Interface mutations in a minibinder against a DUF1795 protein

The target was the DUF1795 domain-containing protein from Cyclobacterium amurskyense.

Target sequence: MSLDEYYQTFVTYGGLEELSSYEKLSEGEETINGLKGKWFECKYKDRGIFVTNLIYLIPKGDKIFMLTSFSSTEKYPKYKDNFLGMIKSFEAM

Starting binder sequence: MEIEISEEAMEKLAKLFKKYAKKLLKEAIKEYDPEEAEDALIQKFIQFAYQLSANNIPKNSSKEETIKAMRRIWKLHRGMMSILFDLVKKLEKQ

Folding the sequences together gives this model.
Amino acid sequence: MSLDEYYQTFVTYGGLEELSSYEKLSEGEETINGLKGKWFECKYKDRGIFVTNLIYLIPKGDKIFMLTSFSSTEKYPKYKDNFLGMIKSFEAM
Amino acid sequence: MEIEISEEAMEKLAKLFKKYAKKLLKEAIKEYDPEEAEDALIQKFIQFAYQLSANNIPKNSSKEETIKAMRRIWKLHRGMMSILFDLVKKLEKQ
């Protein structure tokens, strides 16, 4: 399966359909350390609190890595740069 | 390091994360205000989730096996998020 097929498989069948008030906010592609990845941001309600996730799918070798970061939607702008920094350090694995 | 991840192993990892997060919360209450403790917990969650996700979706899997793996990883990540938010709520009551 291609990266696009892994991405569509996750966004279609990965369990996002079970989330309350689910909304995809944005998506894109980014190359990190020579590895092309596909990402999206989403928002949903979990037990009365809105949560925002930033999720990356990155193929490396014989695996697809799913890198998940999250916070409450209210605090997400504060943490987003930290999440991007952690994802950009993805080469130690 | 390649690690075979079973459903039983995933449950054990979730339990270890919960115990570790509780320990971190106790230490953070002694040294930091609630916002600093929350930052520390989120950074540790990202590191743990990053390590866990690295080994769970091999490319040679069928589409059905890939869907099962993605759903397991997502369910684990949601469980860890819930633990974090519960601990943050307790910290904010301090």
């Amino acid at each position: 399966m291609s990266l696009d097929e892994y991405y569509q498989t996750f966004v279609t069948y990965g369990g996002l359909e079970e989330l309350s008030s689910y909304e995809k906010l944005s998506e894109g592609e980014e190359t990190i350390n020579g590895l092309k990845g596909k990402w999206f941001e989403c928002k949903y309600k979990d037990r009365g609190i809105f949560v925002t996730n930033l999720i990356y799918l990155i193929p490396k070798g014989d695996k697809i890595f799913m890198l998940t970061s999250f916070s409450s939607t209210e605090k997400y702008p504060k943490y987003k740069d930290n999440f991007l920094g952690m994802i950009k350090s993805f080469e130690a694995m | 390091m390649e690690i075979e991840i079973s459903e039983e192993a995933m449950e054990k990892l979730a339990k270890l994360f919960k115990k570790y997060a509780k320990k971190l919360l106790k230490e953070a209450i002694k040294e930091y205000d609630p916002e600093e403790a929350e930052d520390a917990l989120i950074q540790k969650f990202i590191q743990f989730a990053y390590q866990l996700s690295a080994n769970n979706i091999p490319k040679n899997s069928s589409k059905e096996e890939t869907i099962k793996a993605m759903r397991r990883i997502w369910k684990l990540h949601r469980g860890m998020m819930s633990i974090l938010f519960d601990l943050v709520k307790k910290l904010e009551k301090q």

The structures and binding changes described here were predicted by computer, and none was observed in an experiment.

1. The starting binder served as the first template, the design to be mutated and compared against. Gln51Val replaced a glutamine on binder helix 2 that only grazed target Met93. The variant ranked about the same and was not kept. Valine made no lasting contact with the target, suggesting that there had been little to lose here.

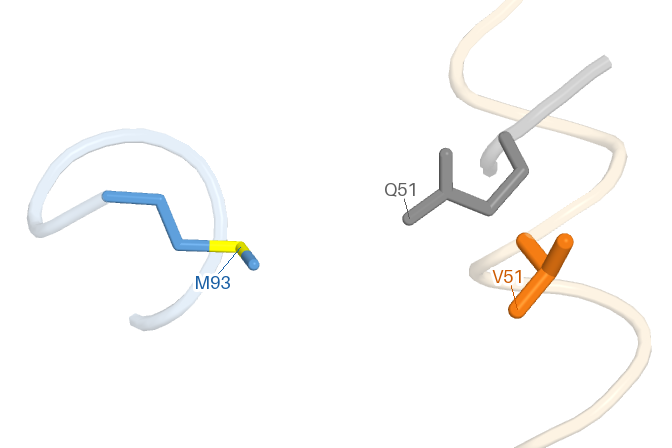
Gln51Val near target Met93, with the old side chain in gray, the new one in orange and the target residue in blue. Each close-up shows one of several predicted models, with close polar atoms joined by dashes; the text follows the consensus of the predictions, so the two can differ.

2. Lys59Ile changed a binder loop residue that lay against target Pro59 and Gly61 through Ile64, with hydrogen bonds to target Tyr6, Gly61 and Asp62. The ranking hardly moved, and the template stayed. Isoleucine lost target Pro59 and Gly61 but kept the bonds to Tyr6 and Asp62. Both came from the binder's backbone, which probably explained the tolerance.

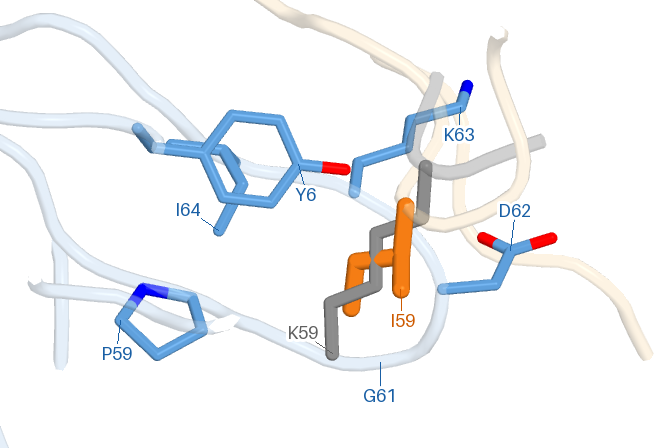
Lys59Ile with target Tyr6, Pro59 and Gly61 through Ile64.

3. On binder helix 3, His77Ala removed a ring that touched and hydrogen-bonded to target Thr68. Predicted binding was essentially unchanged, so histidine was retained. Alanine contacted target Phe70, while binder Ser53 picked up a hydrogen bond to target Thr68, possibly making up for the lost one.

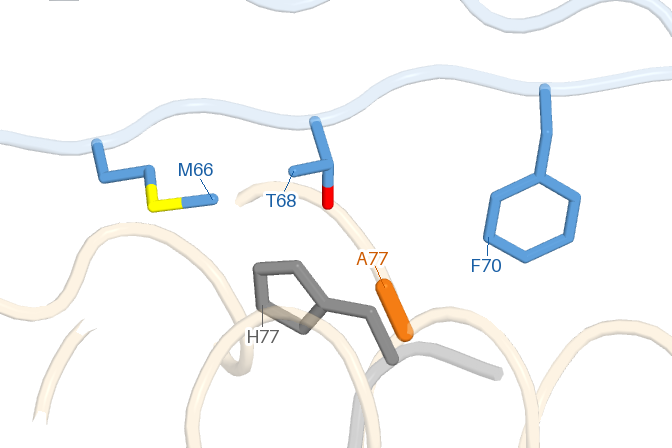
His77Ala with target Met66, Thr68 and Phe70.

4. Gln51Leu put a larger hydrophobic residue than valine at the position that brushed target Met93. It ranked level with the template and was set aside. Leucine found no stable partner, and the contacts that binder His77 gained with target Asn53, Ser69 and Phe70 brought no evident benefit.

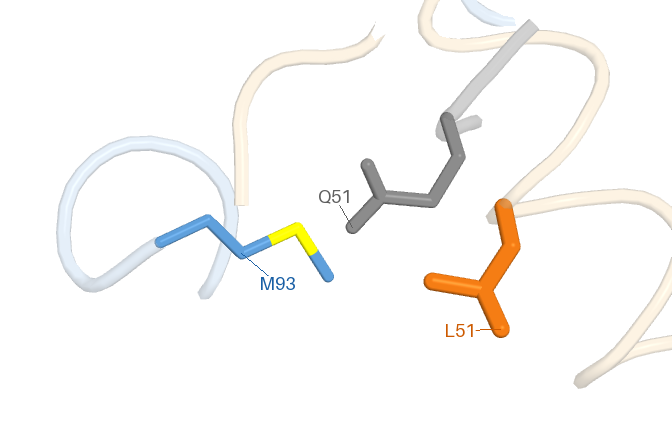
Gln51Leu beside target Met93.

5. Asn55Met altered a binder loop residue in marginal contact with target Lys63. The variant was expected to bind about as well as the template, which remained in place. Methionine only skimmed target Phe65, so it probably buried too little of its hydrophobic surface to help.

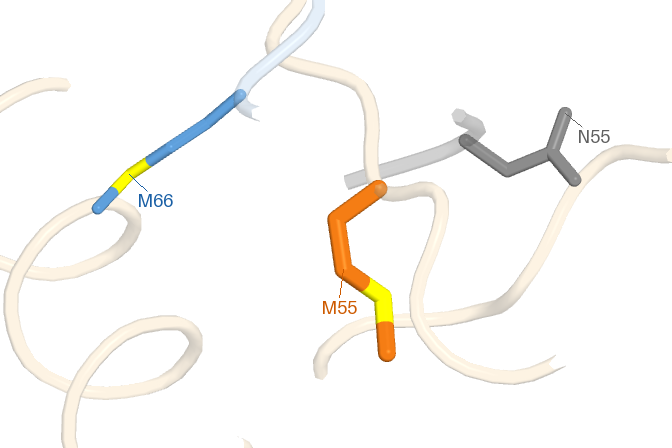
Asn55Met near target Met66, with the old binder superimposed on the new pose.

6. Gln51Met exchanged the glutamine at the edge of target Met93 for a flexible, nonpolar side chain. There was no real change in rank, and it was not adopted. Like valine and leucine, methionine failed to settle against the target, so hydrophobicity alone seemed to offer nothing here.

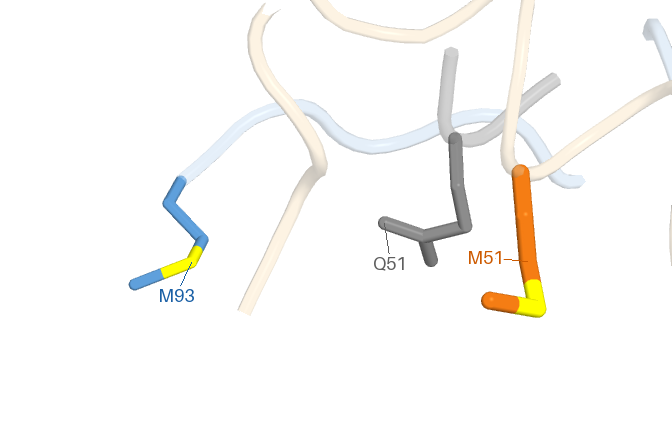
Gln51Met beside target Met93.

7. Gln51Leu + Glu92Lys paired the earlier leucine mutation near target Met93 with a charge reversal on binder helix 3, where Glu92 had no regular target contact. The pair ranked about even with the template and was dropped. Neither new residue engaged the target, and the contacts gained and lost elsewhere may have offset one another.

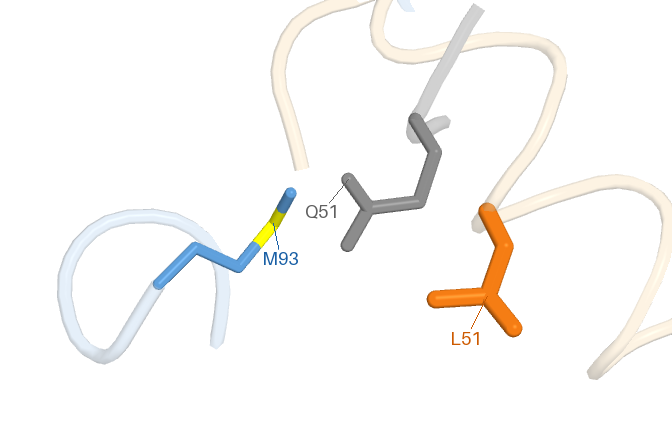
Gln51Leu from the double mutant, with target Met93.

8. Gln47Lys changed a residue on binder helix 2 that lightly touched target Met86. This variant ranked higher and became the template. Lysine rested against that methionine, plausibly through the hydrocarbon part of its long side chain, and formed no salt bridge. New hydrogen bonds from binder Gln43 to target Asn82 and from binder Tyr50 to target Ser69 may also have contributed.

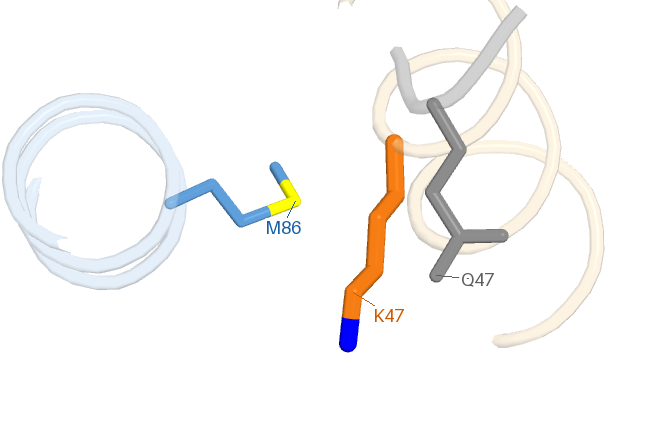
Gln47Lys with target Met86.

9. Glu38Lys + Ile67Gln affected two binder helices. Glu38 on helix 2 had formed a salt bridge with target Lys75, and Ile67 on helix 3 had leaned on target Thr9 and Tyr13. The result was expected to be a far weaker binder and was discarded. Lys38 held no contact, and Gln67 kept only target Tyr13. Placing a positive charge near a target lysine and making a hydrophobic contact polar could both have hurt, but their effects could not be separated.

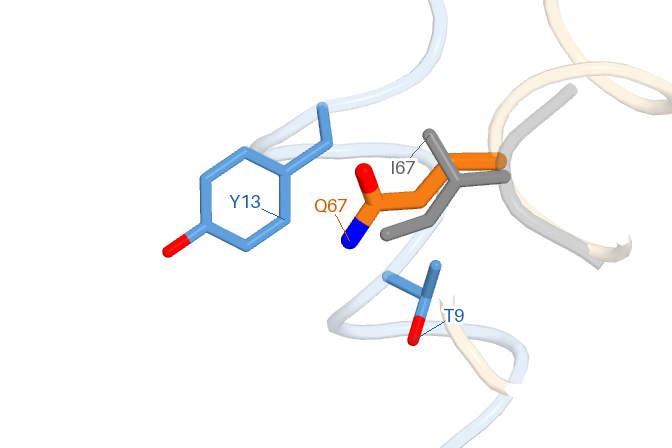
Ile67Gln with target Thr9 and Tyr13.

10. Lys59Tyr + Met70Val replaced the loop lysine beside target Asp62 through Ile64 and a helix 3 methionine that covered target Tyr6, Thr9 and Phe10. The variant ranked lower, leaving the template as it was. Tyrosine lost the hydrogen bonds to target Tyr6 and Gly61, and the shorter valine no longer reached target Thr9. Either loss might have mattered, since tolerance of isoleucine at binder position 59 did not guarantee tolerance of tyrosine.

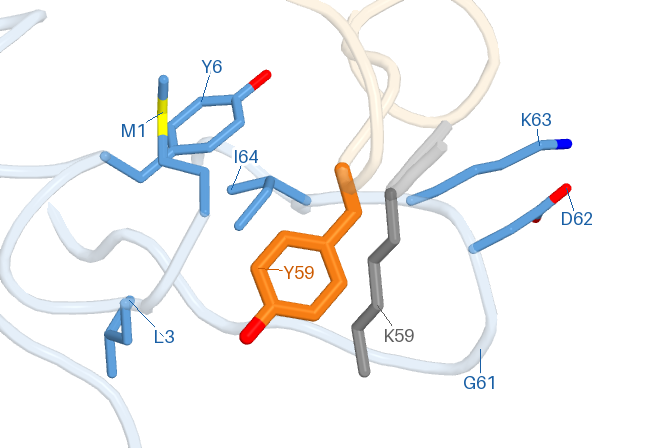
Lys59Tyr with nearby target residues, including Tyr6 and Gly61 through Ile64.

11. Met81Tyr introduced an aromatic ring on binder helix 3, where methionine had nestled among target Tyr44, Val51 and Phe70. Weaker binding was predicted, and methionine stayed. Tyrosine gave up target Tyr44, touched Ser71 and hydrogen-bonded to the backbone of Ser72. The salt bridge from binder Arg78 to target Asp46 also disappeared. The rigid ring probably fitted this hydrophobic patch less well than a flexible chain.

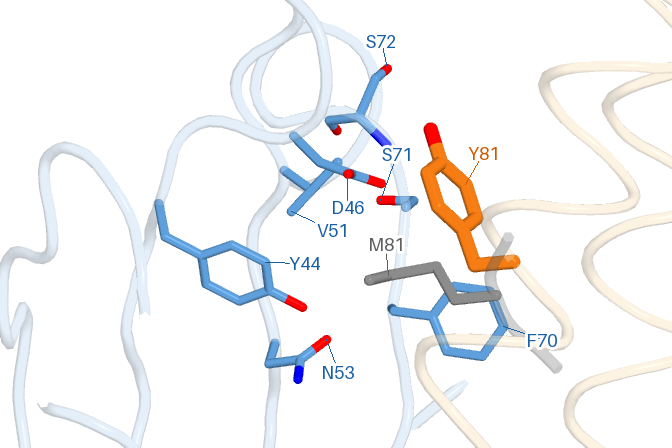
Met81Tyr with target residues including Tyr44, Val51, Phe70, Ser71 and Ser72.

12. Leu84Lys substituted a helix 3 leucine that sat against target Phe70. It ranked below the template and was not carried forward. Lysine still reached the ring, but binder Ile46 lost its own contact with it, and binder Phe85 lost target Ile49. A charged group was likely a poor neighbour for this nonpolar surface.

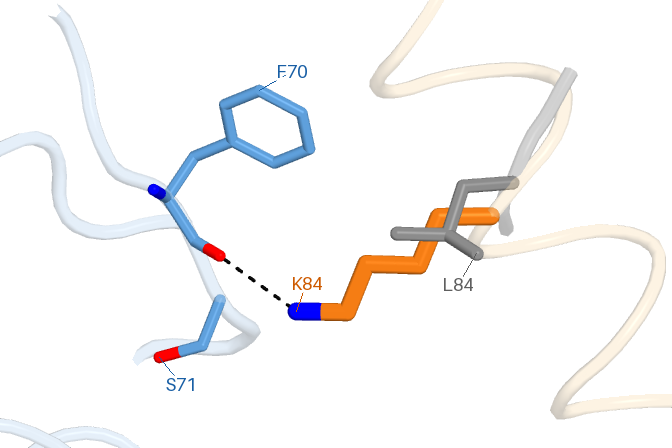
Leu84Lys with target Phe70 and Ser71.

13. Ile46Glu changed a helix 2 residue in contact with target Ser69, Phe70, Phe83 and Met86. The variant was expected to be a weaker binder, so the template held. Glutamate gained a hydrogen bond to the backbone of target Phe70 but lost Met86, and the hydrogen bonds made by binder Gln43 and Tyr50 vanished. Burying a negative charge between aromatic rings probably cost more than the new bond returned.

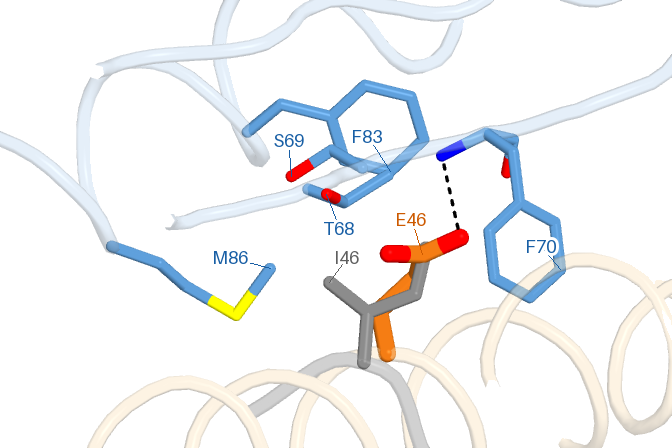
Ile46Glu with target Thr68, Ser69, Phe70, Phe83 and Met86.

14. Glu92Lys appeared on its own, at the helix 3 position that lacked a consistent target partner. The rank was practically unchanged, and the mutation was left out. Lysine found no partner either, which agreed with trial 7 and suggested that this charge mattered little to the interface.

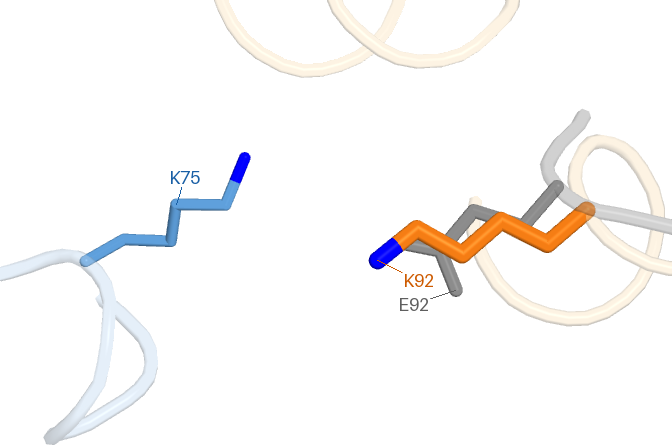
Glu92Lys with target Lys75.

15. Ile73Leu + Phe85Met made two hydrophobic swaps on binder helix 3. Ile73 had touched target Met66, and Phe85 had spanned target Ile49, Val51 and Ser71. Together they ranked lower and were rejected. Leucine preserved its contact, whereas methionine traded all the ring's partners for target Ser72. A backbone hydrogen bond between binder Asn55 and target Met66 was also lost. Removing the ring looked the likelier cause, although neither mutation was tested alone.

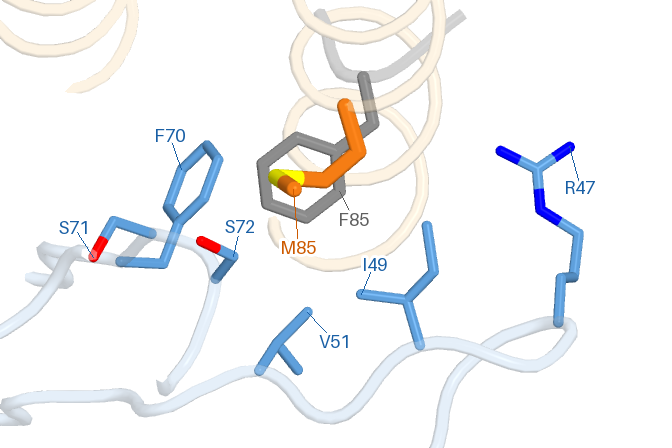
Phe85Met with target residues including Ile49, Val51, Ser71 and Ser72.

16. Ile46Asn placed a small amide where the helix 2 isoleucine met target Ser69, Phe70, Phe83 and Met86. This design was expected to be a stronger binder and became the template, with Gln47Lys still in place. Asparagine hydrogen-bonded to the backbone of target Phe70 while staying against Phe70, Phe83 and Met86. Glutamate had also bonded to that backbone, so asparagine's advantage probably lay in doing so with a shorter, uncharged side chain.

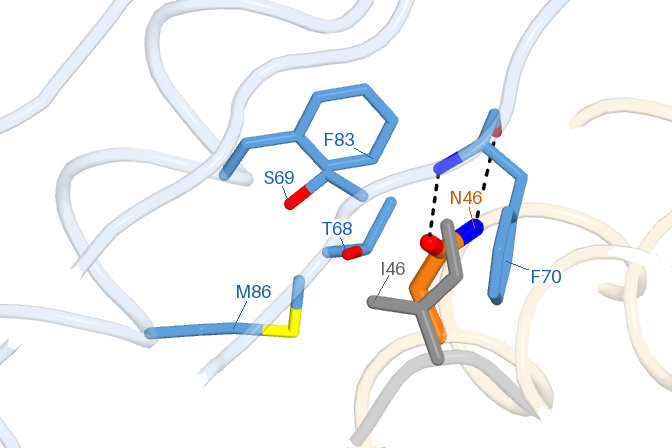
Ile46Asn with target Thr68, Ser69, Phe70, Phe83 and Met86.

17. Ile42Val + Tyr50Met reduced two side chains on binder helix 2. Ile42 had contacted target Tyr79 and Phe83, while Tyr50 had touched target Leu67 through Ser69, Met86 and Ile87 and hydrogen-bonded to Ser69. The pair ranked higher, and both entered the template. Valine kept target Tyr79, and methionine kept target Ser69, Met86 and Ile87 without the hydrogen bond. Binder Ala49 now reached target Phe70, and binder Gln43 regained its bond to target Asn82. Less bulk may have let the helix seat better, though neither mutation could be credited individually.

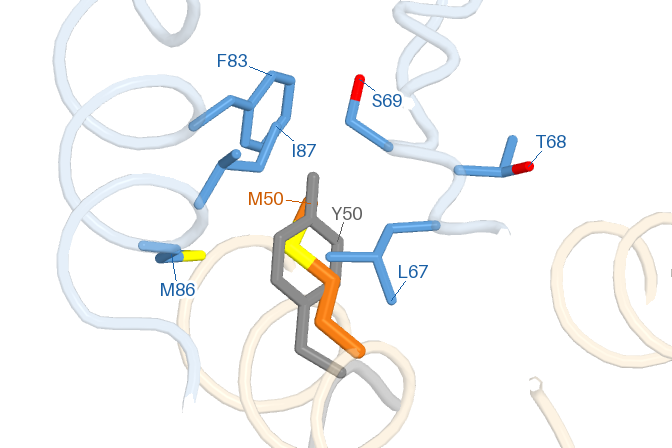
Tyr50Met with target Leu67 through Ser69, Phe83, Met86 and Ile87.

18. Val42Ile + Met81Ala restored isoleucine next to target Tyr79 and truncated the helix 3 methionine lying on target Tyr44, Val51 and Phe70. The variant ranked lower and did not replace the template. Isoleucine touched only Tyr79, as valine had, while alanine retained only Phe70. Binder Arg78 also lost its salt bridge to target Asp46. Uncovering the hydrophobic patch was the more plausible cause, but the reversion could have contributed.

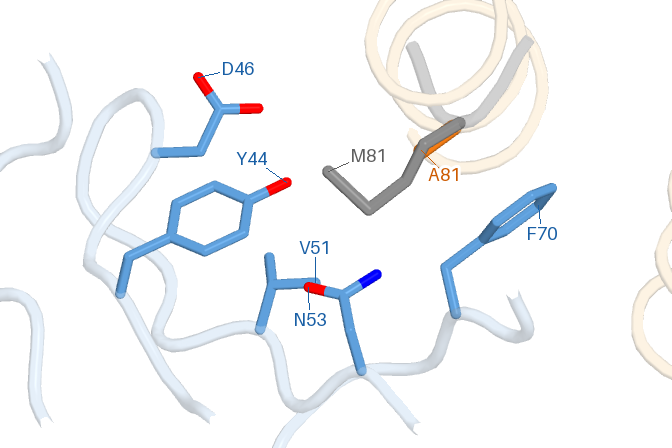
Met81Ala with target Tyr44, Asp46, Val51, Asn53 and Phe70.

The best design was the template from trial 17, carrying Ile42Val + Ile46Asn + Gln47Lys + Tyr50Met, all on helix 2. It ranked far higher than the starting binder, and its interface was predicted with confidence.

Final binder sequence: MEIEISEEAMEKLAKLFKKYAKKLLKEAIKEYDPEEAEDALVQKFNKFAMQLSANNIPKNSSKEETIKAMRRIWKLHRGMMSILFDLVKKLEKQ

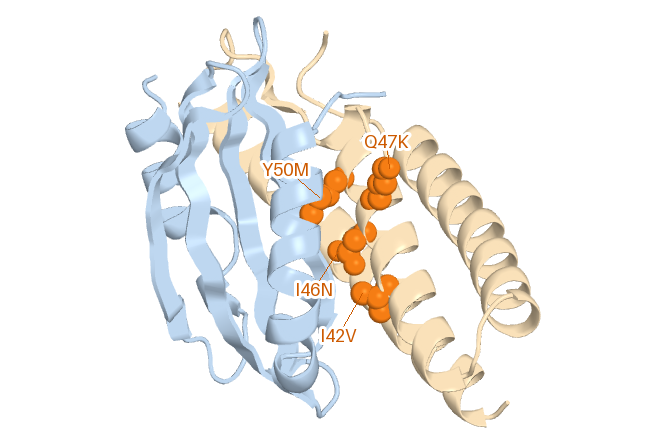
The final complex, with the target in pale blue, the binder in pale orange and the side chains that differ from the start as orange spheres.

Against target Tyr79, Phe70, Phe83, Met86 and Ile87, the predictions favored compact or flexible side chains on binder helix 2. That meant a neutral amide at position 46 able to bond to the target's backbone, a lysine at 47 lying against target Met86, and valine at 42 together with methionine at 50.

On binder helix 3, they favored keeping hydrophobic coverage: Met81 on target Tyr44, Val51 and Phe70, and leucine rather than lysine at 84. Paired mutations gave less direct support for binder Ile67, Met70 and Phe85, and for the helix 2 salt bridge from Glu38 to target Lys75. The final model also placed binder Trp74 among target Phe10, Leu16, Leu19, Tyr44 and Ile55, with salt bridges from binder Arg71, Arg78 and Asp86, although none of these was mutated. Binder residues 55, 57 and 59 made backbone hydrogen bonds along target Asp62 through Met66.

The predictions disfavored a buried acid at binder position 46, a lysine at 84 and a tyrosine at 81, and probably also an alanine at 81. Hydrophobic replacements at the peripheral positions 51 and 55, and charge reversal at 92, brought no predicted gain.